Researcher: The target is an acyl carrier protein from Actinomycetes: MSTIRELQEHITETYLPDVDPSELDRELDLLDSGVVDSLGVLRLIAWIDKRYGLALGNADVTLDDFRTISAISDLIDRERRPVARPM

The starting nanobody, numbered sequentially along its chain, is: QVQLVESGGGSVQAGGSLRLSCAASGNGIRVILAGWFRQAPGKEREGVAALNADRGTTYYADSVKGRFTVSLDNAKNTVYLQMNSLKPEDTALYYCAAILNIRNLDTGETRTKVYWGQGTQVTVSA

In silico complex, binder last:
Amino acid sequence: MSTIRELQEHITETYLPDVDPSELDRELDLLDSGVVDSLGVLRLIAWIDKRYGLALGNADVTLDDFRTISAISDLIDRERRPVARPM
Amino acid sequence: QVQLVESGGGSVQAGGSLRLSCAASGNGIRVILAGWFRQAPGKEREGVAALNADRGTTYYADSVKGRFTVSLDNAKNTVYLQMNSLKPEDTALYYCAAILNIRNLDTGETRTKVYWGQGTQVTVSA
């Protein structure tokens, strides 16, 4: 399953249960549209961190990294590197 | 260097109250979003409460509505969770999390980053 599809499934199951995952536009602004509220943003970040084994608290991320499914997918690809960063 | 430090955890009997604090240390900090999560042994981490500082809105999980209150002291960059009418089911390791805007005071450049605290234990006895 692609990262985009997995994100579409998670976001619809959690925030838009009446929407078919395939209909959720990967470029939809999740924050400005109100699909993901403030608790939802923090919950989504926690889910992403756990689901993909990331260490986002150590990562240099911006709020825009969570604005769209495409942006989240790009963040995941960027932070899921096979070699640990130097401390 | 910016970090989140939780405090205020402990043991109480059911019906009691605790107040958790989460202080963001450092210069040039503005809290954008902050919230509290908890994780009991063998369970998934769950969101408890959150605050959007820019909009002034708060959000609560259904299981804590009416019992817990999240608030922010902007002068201290400290987020609080007031927990009243505690139940044994509230026993968990409580984490704060925040999205902070950090201004470099030398260059004026800003960065927005996600921070997690290390957690503070809350134990509620029957």
């Amino acid at each position: 399953m692609s990262t985009i599809r997995e994100l579409q499934e998670h976001i619809t199951e959690t925030y838009l249960p009446d929407v078919d995952p395939s209909e959720l536009d990967r470029e939809l602004d999740l924050l400005d549209s109100g699909v993901v509220d403030s608790l939802g943003v923090l919950r989504l970040i926690a889910w992403i961190d756990k689901r993909y084994g990331l260490a986002l608290g150590n990562a240099d991320v911006t709020l825009d990294d969570f604005r769209t499914i495409s942006a989240i997918s790009d963040l995941i690809d960027r932070e899921r590197r096979p070699v640990a960063r130097p401390m | 260097q910016v970090q989140l430090v939780e405090s205020g955890g402990g043991s109480v009997q059911a019906g009691g109250s605790l107040r958790l604090s989460c202080a963001a240390s450092g210069n040039g900090i503005r809290v954008i979003l902050a919230g509290w999560f908890r994780q009991a042994p063998g369970k998934e981490r769950e969101g408890v409460a959150a605050l959007n500082a820019d909009r002034g809105t708060t959000y609560y999980a259904d299981s804590v509505k009416g019992r817990f209150t999240v608030s922010l002291d902007n002068a201290k960059n400290t987020v609080y969770l007031q927990m009243n009418s505690l139940k044994p089911e509230d026993t968990a390791l409580y984490y704060c999390a925040a999205i902070l805007n950090i201004r470099n005071l030398d260059t004026g450049e800003t960065r927005t980053k996600v921070y997690w605290g290390q957690g503070t234990q809350v134990t509620v006895s029957a």

Modeller: All structures and binding effects here are model predictions, so experiments might show something different.

Researcher: What does the mutant with Y59Q in CDR2 and K113S in CDR3 do?

Modeller: It is a large predicted gain, and becomes the parent sequence. Binder Tyr59 lies against target Asp37 and Leu39; glutamine keeps the Asp37 contact and hydrogen-bonds to Ser38. Binder Lys113 only grazes the target, whereas the short serine hydrogen-bonds to the backbone of target Leu56, Gly57 and Ala59. Binder Arg111 also gains a bond to the target's Asn58 backbone. Either mutation could drive the gain.

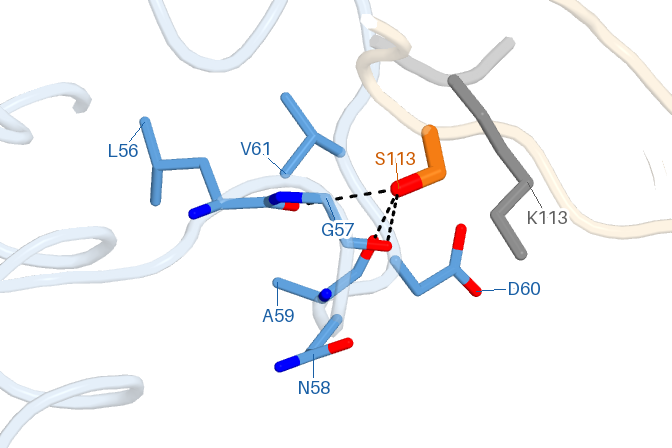
K113S beside target Leu56 to Val61, with the old side chain gray, the new one orange and target residues blue. The close-ups each come from a single predicted structure, whose polar contacts are dashed; some don't hold up in repeat predictions, and the text doesn't count them.

Researcher: And R55V in CDR2 with S113P?

Modeller: That ranks worse. Valine gives up binder Arg55's salt bridge to target Asp32. Proline, with neither a hydroxyl nor a backbone NH to donate, loses Ser113's bonds to the target backbone. Both losses may matter.

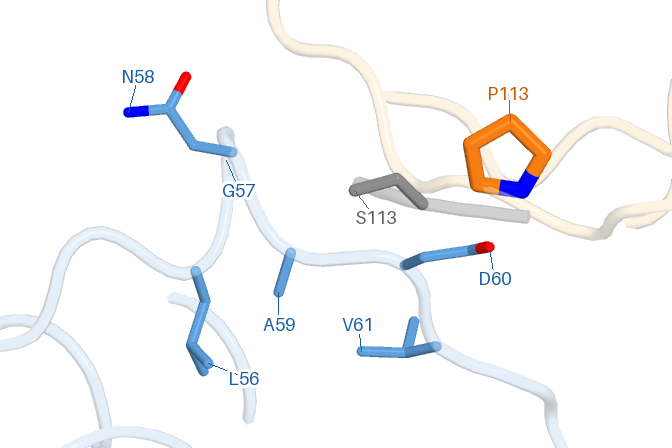
S113P beside target Leu56 to Val61.

Researcher: What about I99L in CDR3?

Modeller: It is predicted to weaken binding greatly. The side chain trades target Ile45 for Leu63, while binder Arg111 and Ser113 lose their bonds to the backbone of target Asn58 and Ala59, respectively. Leucine is similarly hydrophobic but branches farther out, which may unsettle CDR3 in this parent sequence.

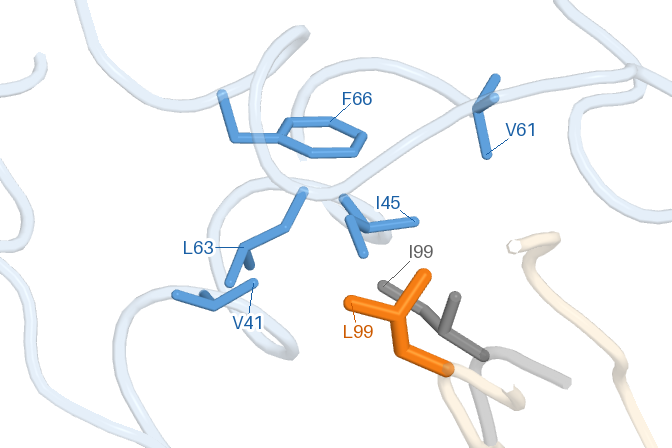
I99L among target Val41, Ile45, Val61, Leu63 and Phe66.

Researcher: How does I99S fare?

Modeller: It ranks far worse. The complex has no reliable predicted arrangement, so new contacts cannot be read. Binder Ile99 rests against target Ile45, and a small polar serine probably leaves that hydrophobic surface poorly covered.

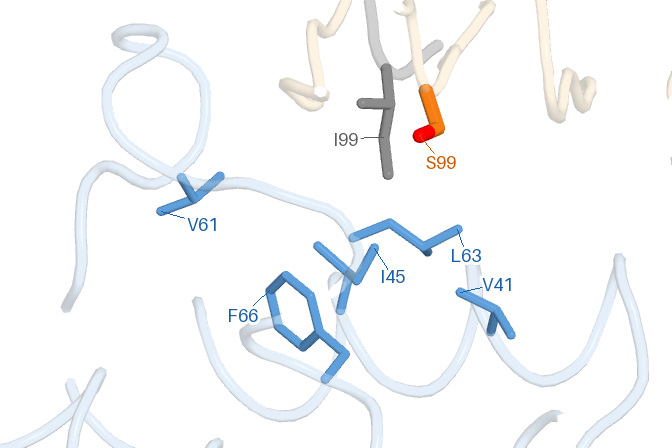
I99S with target Val41, Ile45, Val61, Leu63 and Phe66.

Researcher: What happens with A50L and Q59E, both in CDR2?

Modeller: They bring a large predicted loss, with the nanobody's placement uncertain. Binder Ala50 sits against target Ser38 and Leu39, where leucine may be too bulky. Glutamate at 59 would put a negative charge beside target Asp37 and remove the amide's hydrogen-bond donor. Either could be responsible.

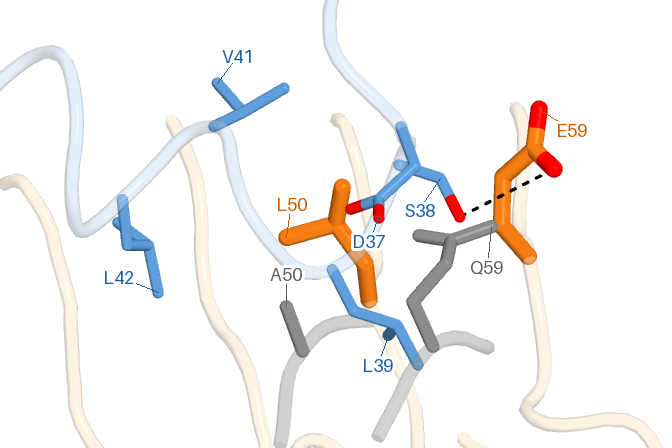
A50L and Q59E near target Asp37, Ser38 and Leu39.

Researcher: What does S113G do?

Modeller: It is inferior by the score. Glycine only brushes target Leu56, Ala59 and Val61, and serine's hydrogen bonds to the target backbone disappear. This lone mutation suggests that the hydroxyl matters, beyond simply being small.

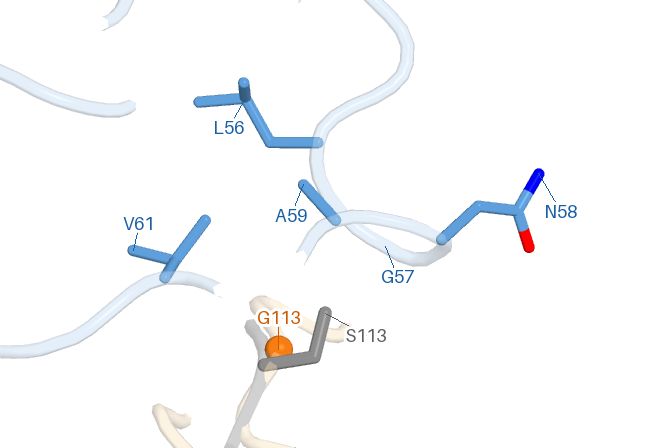
S113G beside target Leu56 to Ala59 and Val61.

Researcher: And A34I in CDR1 with T112W in CDR3?

Modeller: The pair is predicted to be very damaging, and no dependable complex emerges. Binder Ala34 hardly reaches target Leu42, but Thr112 lies against target Val61 and Thr62, its backbone bonding to Asp60 and Val61. Tryptophan might obstruct that close approach, or isoleucine might crowd the nanobody's own fold.

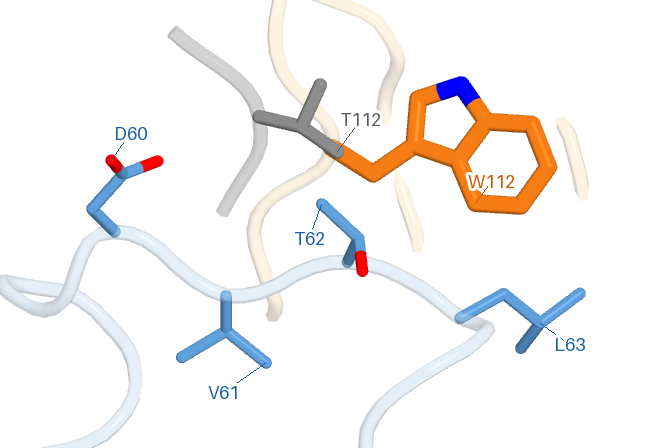
T112W near target Asp60 to Leu63.

Researcher: How about T112S?

Modeller: That ranks better and is carried forward. Serine keeps the backbone pairing with target Val61 and the contact with Thr62, but loses the Asp60 bond and the packing against Val61. Binder Ile99 gains target Leu63, while Arg111 loses its Asn58 bond. Dropping a methyl group may let CDR3 settle more comfortably, though these mixed changes don't clearly explain the gain.

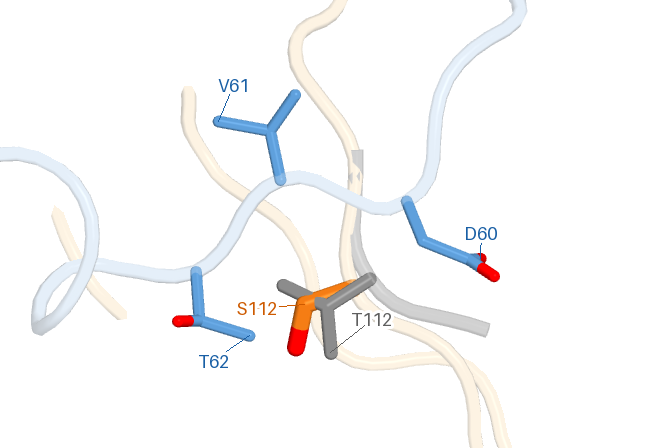
T112S beside target Asp60, Val61 and Thr62.

Researcher: What comes of L33E in CDR1 with S113M?

Modeller: The mutant is far inferior by the score. Binder Leu33 covers target Ser38, Val41 and Leu42; charged glutamate retains only Ser38. Methionine leans on target Asp60 in place of serine's backbone bonds, and binder Ser112 switches its pairing from target Val61 to Leu63. Binder Gln59 gains hydrogen bonds, which apparently cannot compensate.

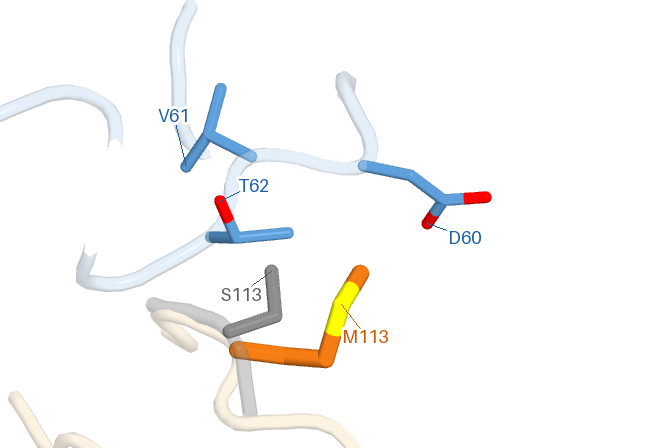
S113M near target Asp60 to Thr62, with the old binder laid onto the new pose.

Researcher: And L33G with A50P?

Modeller: This is a predicted loss, and the nanobody shifts. Glycine scarcely meets the surface Leu33 covered, while proline contacts target Leu39, Leu42 and Arg43. Binder Ile32 and Asn52 gain hydrogen bonds around target Ser38, but Ile99 leaves target Ile45 and Ser112 loses its Val61 pairing. The new bonds seem a poor exchange.

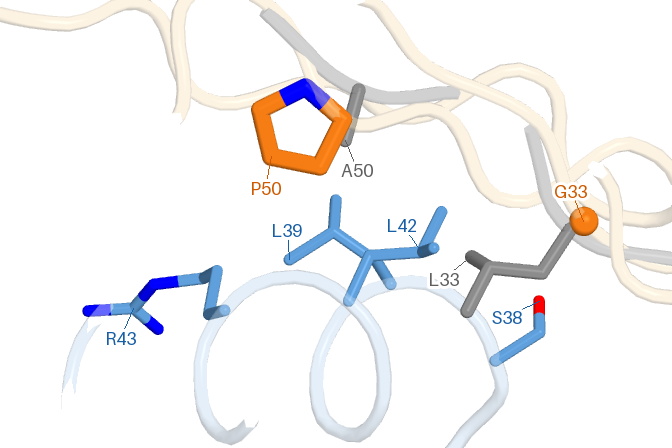
A50P and L33G near target Ser38, Leu39, Leu42 and Arg43, with the old binder laid onto the new pose.

Researcher: What about L33I with R55E?

Modeller: They are predicted to strengthen binding, and both enter the parent sequence. Isoleucine keeps target Ser38, Val41 and Leu42 and adds Leu63, plausibly fitting this hydrophobic patch better. Glu55 makes no lasting contact, so the Asp32 salt bridge appears dispensable. Binder Gly47 and Gln59 gain hydrogen bonds to target Arg43 and Leu39, respectively, though Phe37 and Val114 shed some packing. Neither mutation can be credited alone.

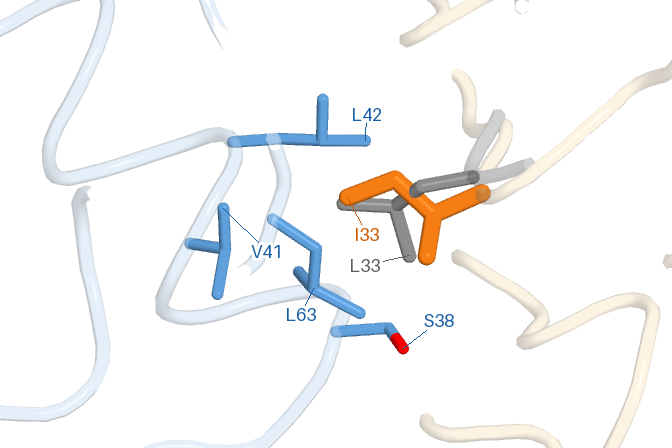
L33I among target Ser38, Val41, Leu42 and Leu63.

Researcher: How do A50P and I99E fare together?

Modeller: They rank far worse, leaving the binding arrangement unresolved. Glutamate would bring a charge against hydrophobic target Ile45, probably at considerable cost. Proline may also strain the binder strand facing target Ser38 and Leu39.

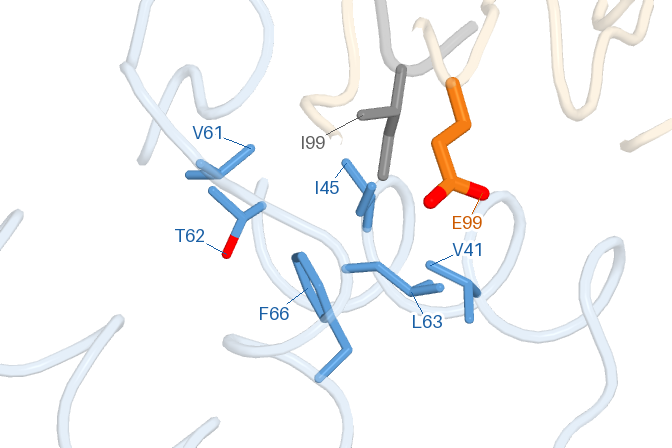
I99E with target Val41, Ile45, Val61, Leu63 and Phe66.

Researcher: What does E109S in CDR3 do?

Modeller: It is predicted to be tolerated, ranking about level, and is not kept. Neither side chain holds a contact with the target, which probably explains why removing the charge matters little.

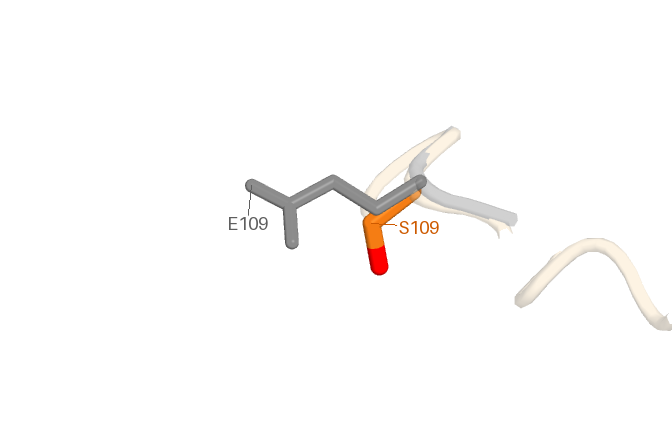
E109S, with no target residue close enough to be drawn.

Researcher: And I99L with N104D, also in CDR3?

Modeller: The ranking is essentially unchanged, so the parent sequence stays. Leucine again swaps target Ile45 for Leu63, while position 104 stays clear of the target. Binder Val114 gains target Leu56, but Ile33 loses Leu63 and Gly47 loses Arg43. The earlier heavy penalty for I99L is absent, so its effect seems to depend on the surrounding sequence.

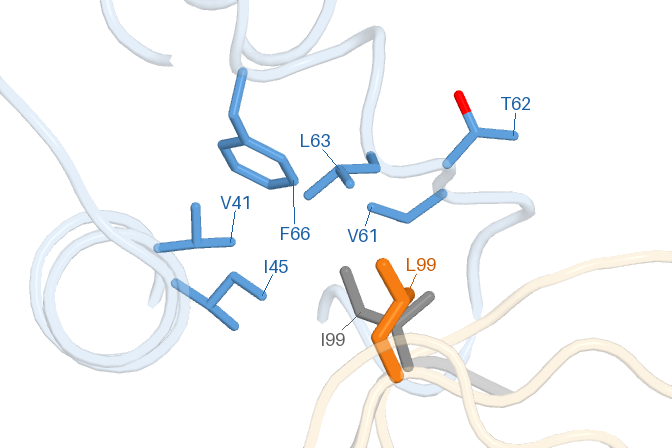
I99L near target Val41, Ile45, Val61, Leu63 and Phe66.

Researcher: What about A50W and N52H in CDR2?

Modeller: They are predicted to weaken binding sharply, with no trustworthy placement. Binder Asn52 only skims target Ser38 and Leu63, while Ala50 fits against Ser38 and Leu39. Tryptophan there seems likely to clash, although histidine may contribute.

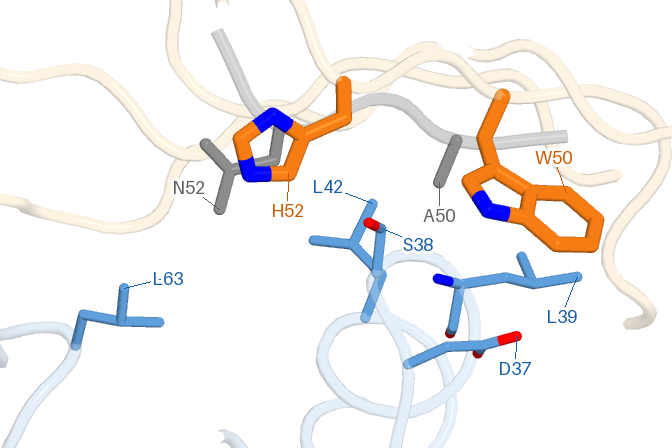
A50W and N52H near target Asp37, Ser38, Leu39, Leu42 and Leu63.

Researcher: How does S113G fare in this parent sequence?

Modeller: It ranks worse here too. Glycine preserves the backbone pairing with target Val61 but loses the bonds to Gly57 and Ala59. Binder Arg111 also loses its salt bridge to target Asp60, suggesting that serine helps hold the neighbouring loop in place.

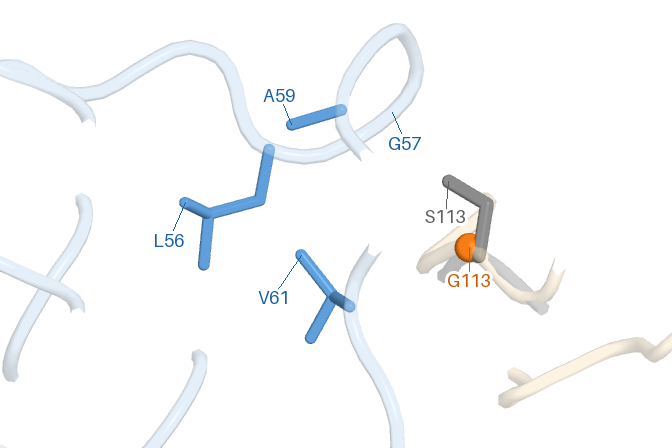
S113G beside target Leu56, Gly57, Ala59 and Val61.

Researcher: And A50V with I99V?

Modeller: That is a large predicted loss, with the nanobody displaced. Val50 retains target Leu39 but not Ser38, and the shorter Val99 loses Ile45, only grazing Leu42 and Leu63. Binder Ile32 and Ile33 also leave target Leu63. Extra bulk at 50, reduced reach at 99, or both may spoil the fit.

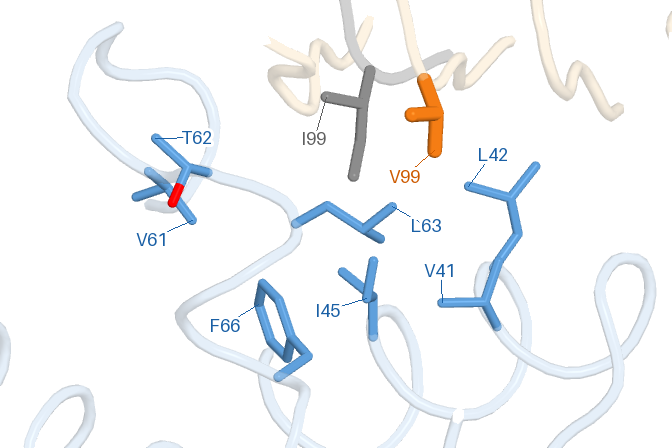
I99V near target Val41, Leu42, Ile45 and Leu63.

Researcher: What happens with S113L?

Modeller: It is predicted to be highly damaging. Leucine rests against target Thr62, giving up the bonds to Gly57, Ala59 and Val61, and binder Arg111's salt bridge disappears. A bulky nonpolar group seems ill suited to this stretch of exposed backbone.

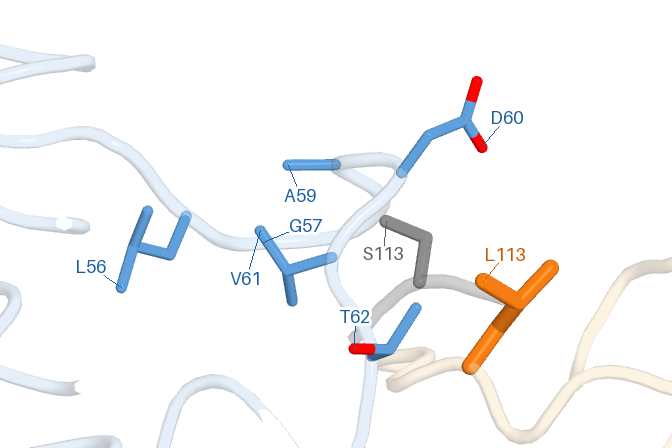
S113L near target Leu56, Gly57 and Ala59 to Thr62.

Researcher: And I99L with N101L in CDR3?

Modeller: That is neutral by the score and is not adopted. Leu99 again moves from target Ile45 to Leu63, and position 101 has no stable contact before or after. Binder Ser112 gains hydrogen bonds with target Asp60 and Val61, while Ile32 and Ile33 lose Leu63; such changes may roughly cancel.

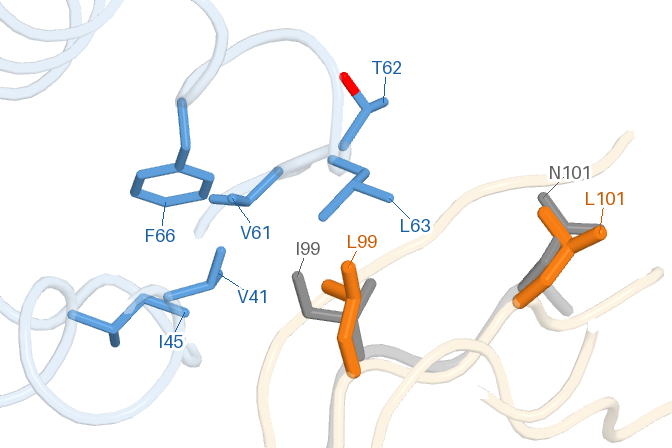
I99L and N101L, with target Val41, Ile45, Val61, Leu63 and Phe66.

Researcher: Which design is best overall?

Modeller: The one carrying L33I, R55E, Y59Q, T112S and K113S. It ranks far better than the start, and its interface is confidently predicted: QVQLVESGGGSVQAGGSLRLSCAASGNGIRVIIAGWFRQAPGKEREGVAALNADEGTTQYADSVKGRFTVSLDNAKNTVYLQMNSLKPEDTALYYCAAILNIRNLDTGETRSSVYWGQGTQVTVSA

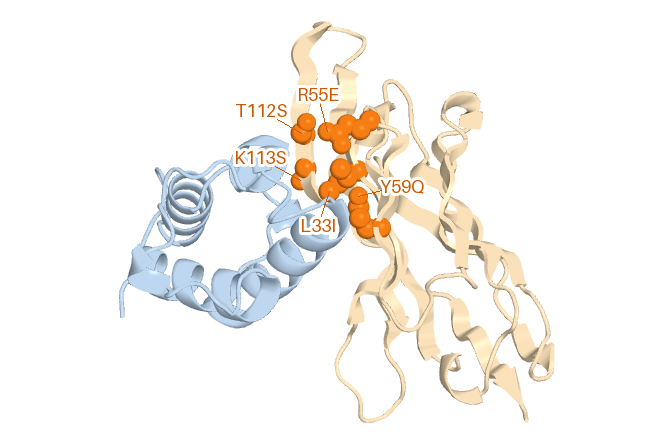
The whole final complex, target pale blue and binder pale orange, with side chains that differ from the start as orange spheres.

Researcher: What does this target want from a binder?

Modeller: The predictions favor hydrophobic cover for target Val41, Leu42, Ile45 and Leu63, supplied by isoleucines at binder 32, 33 and 99, with Val114 alongside. Leucine at 99 is tolerated only in some sequences. Framework Phe37 and Trp116 extend the cover to target Arg43 and Ala46, and Glu44 forms a salt bridge with target Lys50.

Along target Gly57 to Thr62, they favor small polar residues: binder Ser112 pairs with the backbone, Ser113 supplies a hydroxyl, and neighbouring Arg111 meets target Asp60. Around target Asp37 to Leu39, they favor a small Ala50 and a neutral, hydrogen-bonding Gln59.

They disfavor shortening or charging the side chains at 33 and 99, adding bulk at 50 or 112, and replacing Ser113, though several of these lessons rest on paired mutations.